Biochemist: How does a small helical binder engage a surface where greasy and aromatic side chains lie among positively charged lysines and arginines? That is the problem posed by this DUF1318 domain-containing protein from Sphingomonadales.

The target sequence is MIRFIKKSCFQSLSRTAFALGLTLATAAGAQGGDDILQSGLANGVIGEKIDGYMGFAKSPSSSIKASVDALNIKRRAAYTAEAAKRGVTVEEWAVAVGCKTLASRVQDGQFYALADGKWQKKSGPIALPSTCG

The starting minibinder, 77 residues long, is ENNGEMSEFDQAEEGMFAKMIMLDLAENLRTAPETLSESDLRAMLARIEMLMGAFPDDEELQQVFKDVAAMVEKELQ

Predicted complex (target, then binder):
Amino acid sequence: MIRFIKKSCFQSLSRTAFALGLTLATAAGAQGGDDILQSGLANGVIGEKIDGYMGFAKSPSSSIKASVDALNIKRRAAYTAEAAKRGVTVEEWAVAVGCKTLASRVQDGQFYALADGKWQKKSGPIALPSTCG
Amino acid sequence: ENNGEMSEFDQAEEGMFAKMIMLDLAENLRTAPETLSESDLRAMLARIEMLMGAFPDDEELQQVFKDVAAMVEKELQ
């Protein structure tokens, strides 16, 4: 019984942190870079790839390209640090994150790409490969 | 599916992104603090406090949260 209470509280905090992580990302980037990324997502110019990085579904403006390149550099640094802690390659960790990103963070109407590189518009749950999971 | 238990992967991944967001916020506060309204800063502080509660056992991340919260509080003065 006590374990249930602990797990329930921990799960509640995790759900809150996850939802806030998405919202906090938009607030934390209130400088023009985050607005540029949100515009590119809404317009279908950029999208999430299963390899853990943002990509270009359409030709980007120079500002969108610069913002995505900066984001991917920050992501690679974060993936590198976490992969080192866990004894896995950066690519292995990045794909694991990419799987979760496509499963839970890409919103309906946004674009994504699986390993074949074909851009698709999300409408309902993404059919993820068995290697995710 | 994580039906009753958050995996170590989920904890690590969420912590990694939380740190990334905090470092980006710290950079924005250092380089262009005038672009953030008082209501933006207060919303950021409230969210940092919630994140501190979500990762109670991660000492490294707790220090990052404390440092950035102090930066936000300084801008609110």

Structural biologist: Every structure and every shift in binding here comes from computation, not measurement. Each mutant is made from the best binder so far, the template, and compared with it.

Biochemist: What does p.Asp10Gln do, in the binder's first helix?

Structural biologist: Predicted binding is greatly reduced. Asp10 forms a salt bridge with target Lys100, and with glutamine the binder has no reliable placement. An amide cannot supply the negative charge, which probably explains the loss.

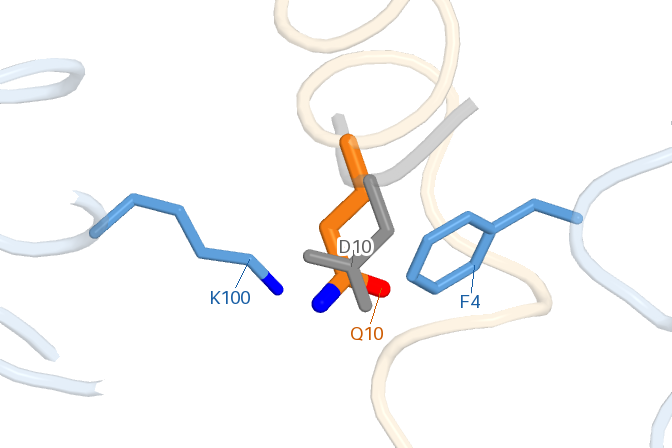
The p.Asp10Gln site, with the old side chain in gray, the new one in orange, and target Phe4 and Lys100 in blue. Here and below, any dashes link polar atoms that lie close in one sampled model; the text counts only contacts that most of the models share.

Biochemist: And next door, p.Phe9Val?

Structural biologist: It is predicted to impair binding severely. The Phe9 ring lies against target Trp93, Ala96, Val97 and Lys100, whereas the mutant finds no convincing fit. Valine is hydrophobic too, but presumably too short to cover that patch.

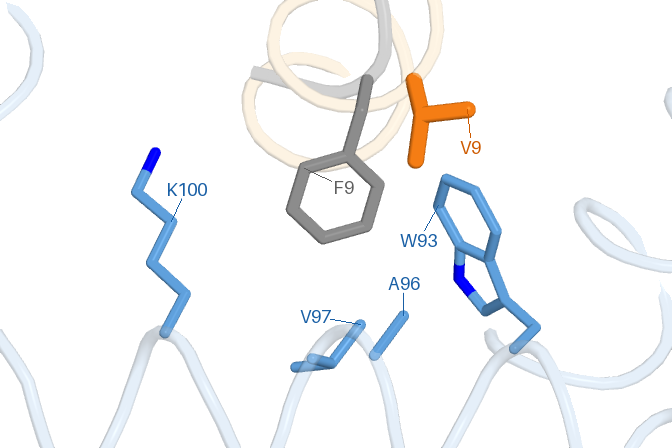
The p.Phe9Val mutant laid onto the template's pose, with target Trp93, Ala96, Val97 and Lys100.

Biochemist: What about p.Ala12Val?

Structural biologist: Predicted binding is again sharply reduced. Ala12 rests on target Trp93, and with valine the complex becomes uncertain. I infer that the helix passes too close to the indole ring to admit a branched side chain.

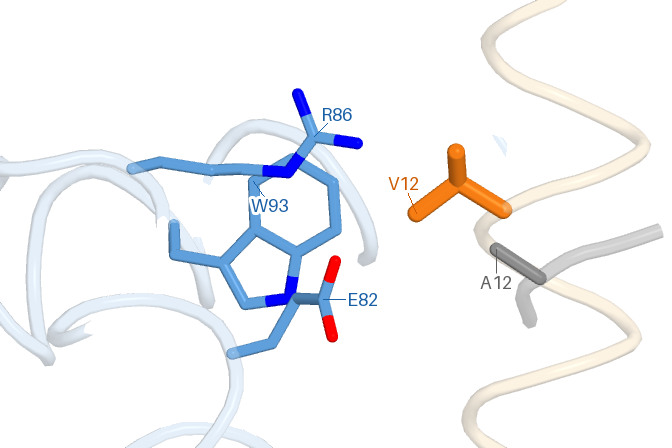
The p.Ala12Val site with target Glu82, Arg86 and Trp93.

Biochemist: Further along that helix, how does p.Leu25Trp fare?

Structural biologist: Predicted binding is improved, and this mutant becomes the template. Leu25 only grazes target Ala28; the binder repositions, and tryptophan just brushes target Gln31. Such slight contacts don't explain the gain.

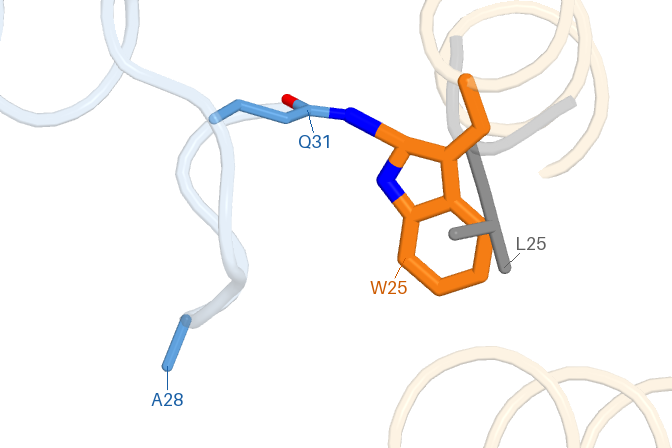
The p.Leu25Trp site with target Ala28 and Gln31.

Biochemist: Suppose p.Glu14Met comes together with p.Met50Gln?

Structural biologist: The pair is predicted to impair binding greatly, leaving no dependable arrangement. In the template, Glu14 lies against target Leu22 and pairs with target Lys100, while Met50, in the binder's second helix, has no lasting partner. The lost charge is a plausible cause, but the mutations aren't separated here.

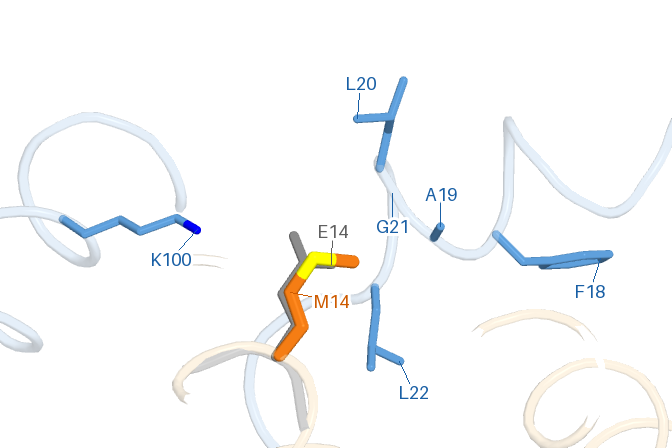
The p.Glu14Met site, laid onto the template's pose, with target residues including Leu22 and Lys100.

Biochemist: What happens with p.Ile21Glu, in the first helix?

Structural biologist: It is predicted to improve binding, so Glu21 joins Trp25 in the template. Isoleucine sits against target Ala25, while glutamate, with the binder shifted, scarcely reaches target Gly21. No new salt bridge appears, and the reason for the improvement is unclear.

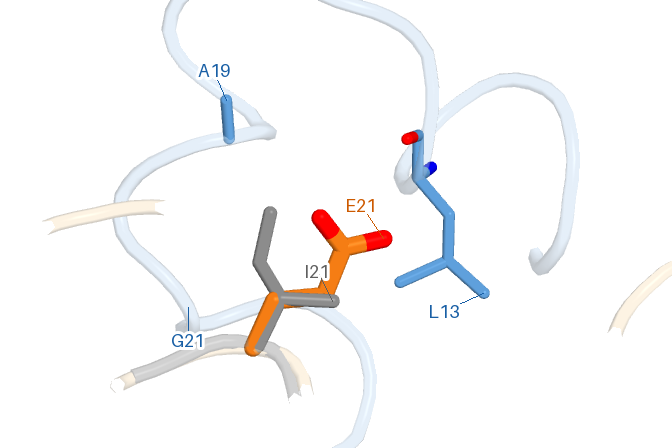
The p.Ile21Glu site, old binder laid onto the new pose, with target Leu13, Ala19 and Gly21.

Biochemist: And p.Glu13Lys with p.Arg47Val?

Structural biologist: Predicted binding is heavily reduced. Glu13 leans on target Val97 and Lys100 and forms salt bridges with Lys100 and Arg105; binder Arg47 has no stable contact in this template. The mutant cannot be placed with confidence. Lysine facing those positive groups could be repelled, though the valine may contribute.

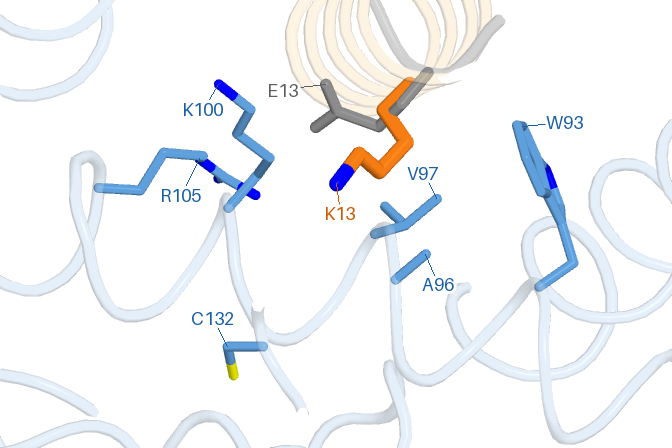
The p.Glu13Lys site with target residues including Val97, Lys100 and Arg105.

Biochemist: What does p.Glu13Leu do alone?

Structural biologist: It is predicted to impair binding. Leucine keeps the packing against target Val97 and Lys100 but cannot form the salt bridges, and as the binder moves, its Glu14 also parts from Lys100. That packing apparently doesn't repay the lost charge pairing.

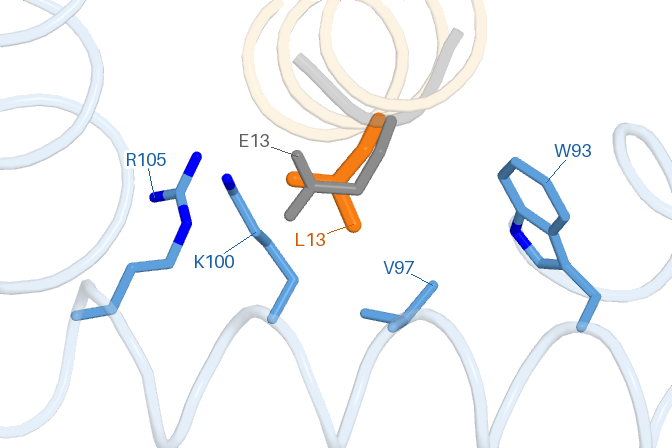
The p.Glu13Leu site with target Trp93, Val97, Lys100 and Arg105.

Biochemist: How about p.Glu1Asn with p.Glu13Tyr?

Structural biologist: Predicted binding is improved, and both enter the template. Tyrosine gives up glutamate's salt bridges but spreads over target Val97, Lys100, Thr101 and Arg105, hydrogen-bonding to Thr101. In the adjusted pose, binder Met16 reaches target Glu82 and binder Glu27 pairs with target Lys74, while binder Glu14 loses its bridge to Lys100. Binder position 1, in a loop, has no regular partner either way, so tyrosine seems the likelier cause, although it isn't isolated.

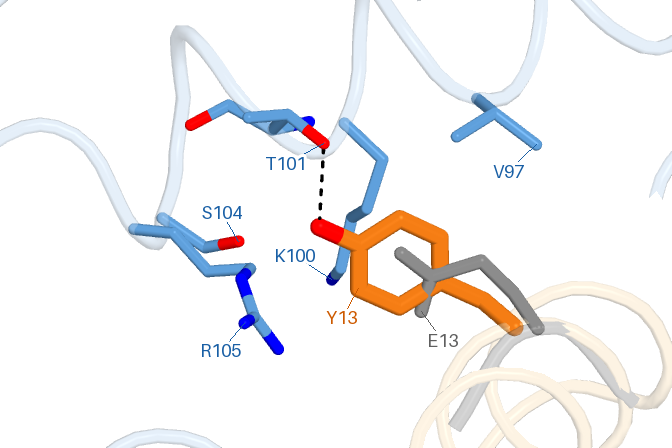
The p.Glu13Tyr site, old binder laid onto the new pose, with target Val97, Lys100, Thr101, Ser104 and Arg105.

Biochemist: One helical turn along, what of p.Phe17Gln?

Structural biologist: Here predicted binding is reduced. Phe17 touches target Val97 and Arg105, and glutamine retains only Arg105. The binder shifts, and its Met20 leaves target Lys74. A polar amide is probably a poor substitute for a ring beside valine.

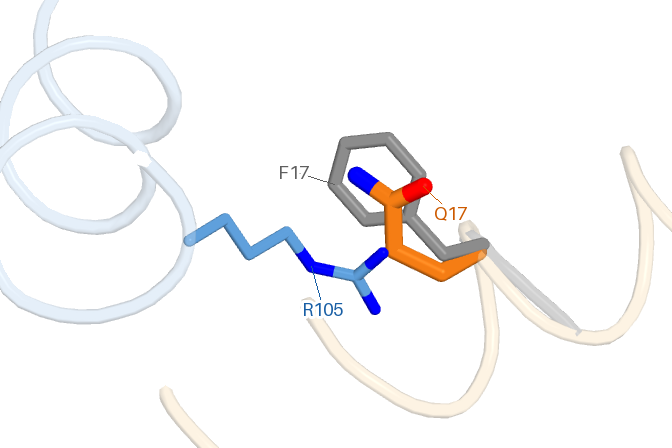
The p.Phe17Gln site, old binder laid onto the new pose, with target Arg105.

Biochemist: And p.Gly4Ser with p.Met50Gln?

Structural biologist: Predicted binding is essentially unchanged, so the template stays. Neither position holds the target before or after. With a change of pose, binder Asn28 meets target Gly29 and binder Glu27 loses target Lys74. Tolerance of Gln50 here hints that p.Glu14Met drove the earlier loss, albeit on a different template.

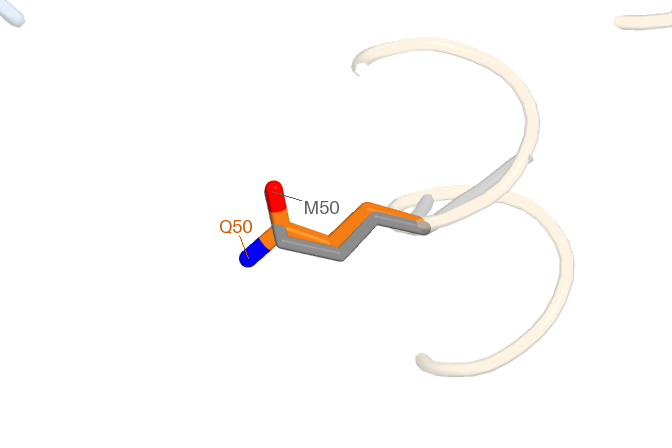
The p.Met50Gln site, old binder laid onto the new pose, with no target residue near enough to draw.

Biochemist: What follows from reversing a charge in the second helix, with p.Arg47Glu?

Structural biologist: It leaves predicted binding about the same. Arginine rests against target Ala27; after a shift, glutamate skims target Ile5, Cys9 and Leu13, and binder Met44 meets target Ala28. Neither residue makes a salt bridge, which may be why the sign matters little. Arg47 stays.

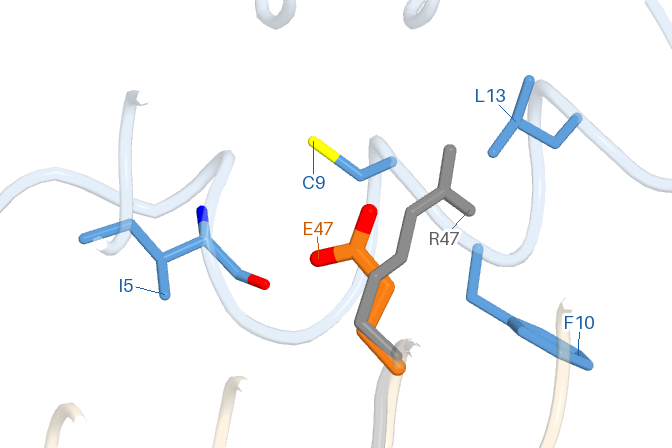
The p.Arg47Glu site, old binder laid onto the new pose, with target Ile5, Cys9, Phe10 and Leu13.

Biochemist: How does p.Phe17Asp fare?

Structural biologist: Predicted binding is greatly reduced. Aspartate forms a salt bridge with target Arg105, and the repositioned binder brings its Trp25 against target Phe18, but the ring's packing on target Val97 and Arg105 is gone. Together with the glutamine mutant, this suggests that nonpolar coverage is worth more here than a complementary charge.

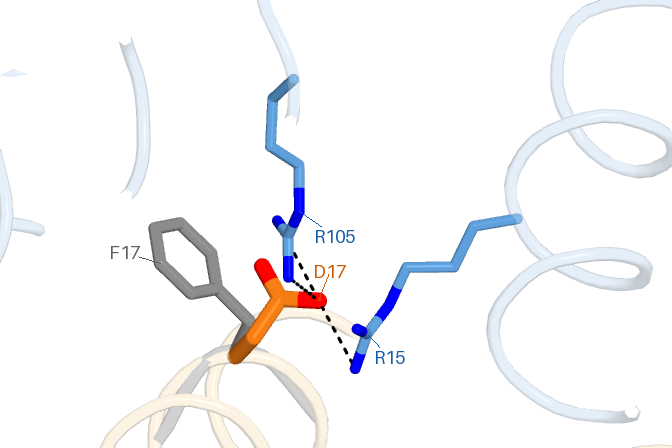
The p.Phe17Asp site, old binder laid onto the new pose, with target Arg15 and Arg105.

Biochemist: What about p.Tyr13Lys with p.Glu21Met?

Structural biologist: Together they are predicted to impair binding severely. In the template, Tyr13 packs broadly and bonds to target Thr101, while Glu21 merely grazes target Ala28; the mutant yields no trustworthy complex. Losing the ring and putting lysine near target Lys100 and Arg105 may be responsible, but both Lys13 mutants carry another mutation.

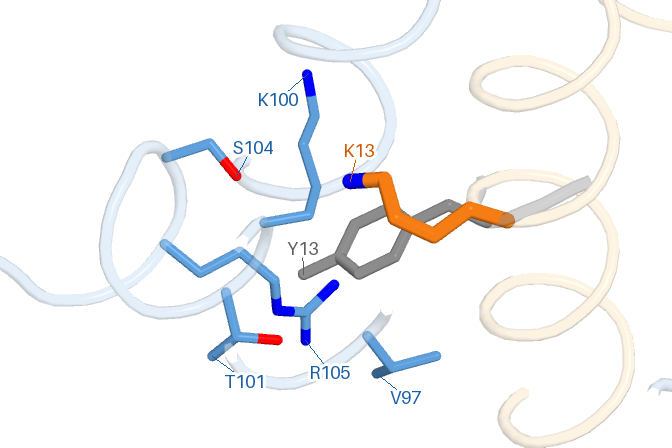
The p.Tyr13Lys site, laid onto the template's pose, with target Val97, Lys100, Thr101, Ser104 and Arg105.

Biochemist: And p.Tyr13Gln by itself?

Structural biologist: Predicted binding is sharply reduced. Glutamine contacts target Trp93, Val97 and Lys100 and hydrogen-bonds to the Ala96 backbone, but abandons Thr101 and Arg105. The binder moves: its Asp10 now packs against target Lys100, its Phe9 no longer does, and its Lys19 approaches the like charge of target Lys85. This single mutation shows that tyrosine matters in the template, probably through the reach of its ring and hydroxyl.

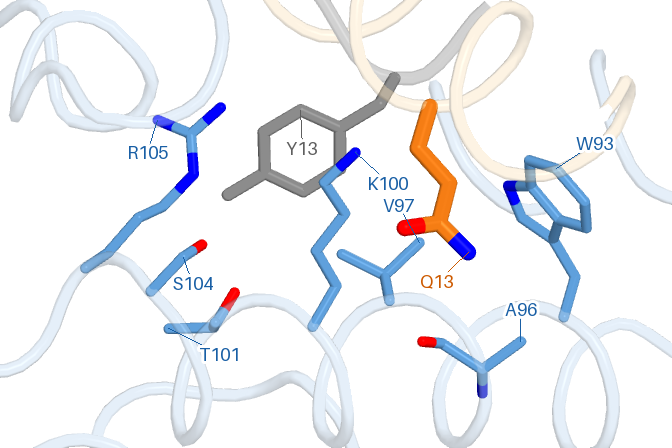
The p.Tyr13Gln site with target residues including Trp93, Ala96, Val97, Lys100 and Thr101.

Biochemist: What is the effect of p.Glu21Gln?

Structural biologist: Predicted binding is effectively unchanged, and Glu21 is kept. Its faint touch on target Ala28 disappears with glutamine, while a shift brings binder Met50 against target Ala17. The negative charge seems dispensable here.

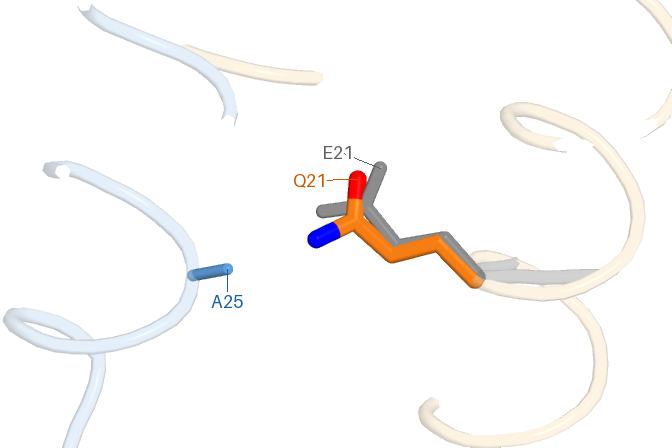
The p.Glu21Gln site, old binder laid onto the new pose, with target Ala25.

Biochemist: And p.Asp40Leu, in the second helix?

Structural biologist: There is no appreciable change in predicted binding, so the template stands. Neither side chain engages the target consistently, although the pose alters and binder Asn28 meets target Gln31. The added hydrophobic surface apparently finds nothing to settle on.

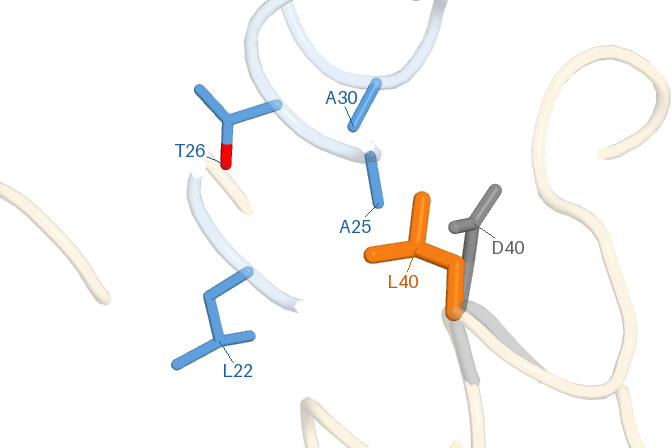
The p.Asp40Leu site, old binder laid onto the new pose, with target Leu22, Ala25, Thr26 and Ala30.

Biochemist: What does p.Gly4Tyr do in the opening loop?

Structural biologist: Predicted binding stays much the same, and the mutation isn't retained. Like glycine, tyrosine finds no lasting partner, and as the binder shifts, its Glu27 loses the bridge to target Lys74. This position seems to lie outside the interface.

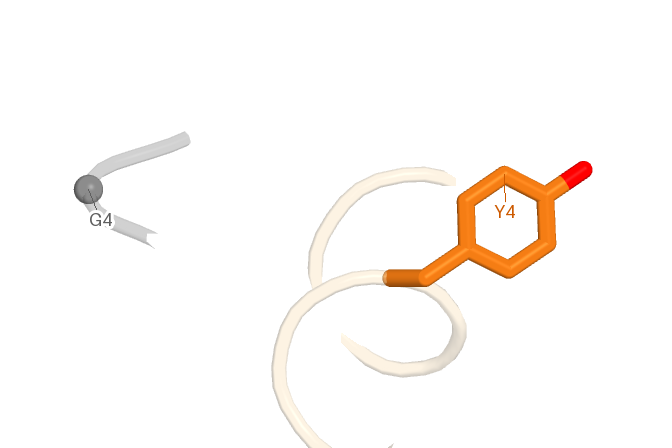
The p.Gly4Tyr site, old binder laid onto the new pose, with no target residue near enough to draw.

Biochemist: Which design comes out best overall?

Structural biologist: The template carrying p.Glu1Asn, p.Glu13Tyr, p.Ile21Glu and p.Leu25Trp. Its predicted binding is greatly improved over the start, and its interface is modelled with confidence.

Its sequence is NNNGEMSEFDQAYEGMFAKMEMLDWAENLRTAPETLSESDLRAMLARIEMLMGAFPDDEELQQVFKDVAAMVEKELQ

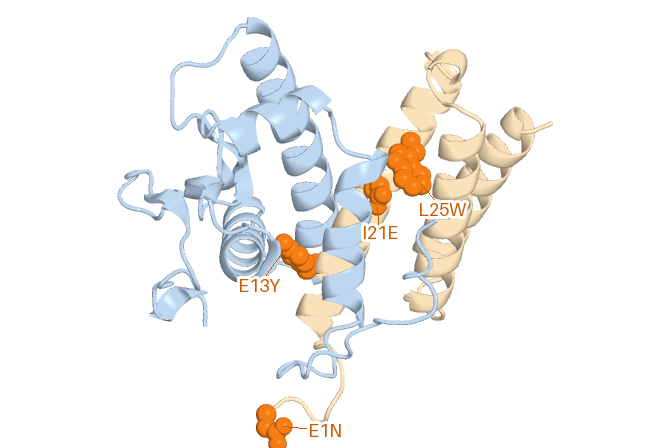
The whole final complex, target in pale blue and binder in pale orange, with side chains that differ from the start as orange spheres.

Biochemist: So what does this target want from a binder?

Structural biologist: The predictions favor a helix presenting aromatic rings to the target's stretch from Trp93 to Arg105: phenylalanine at binder positions 9 and 17, and tyrosine at 13, hydrogen-bonded to target Thr101. They also favor a small Ala12 against target Trp93 and an acidic Asp10 opposite target Lys100.

Binder Met16 and Met20 cover the surface around target Ala78, while binder Asp24 and Glu27 pair with target Lys74, and binder Glu60 with target Lys85. None of those binder positions is mutated here, and the Glu27 bridge can go at little predicted cost. Trp25 and a polar residue at 21 are favored in the binder too, without a clear structural reason.

The predictions argue against shrinking binder position 9, neutralizing 10, enlarging 12, making 17 polar, or putting leucine, glutamine or probably lysine at 13. Despite the target's positive charges, they prefer rings at the center of the interface, with acidic side chains around them.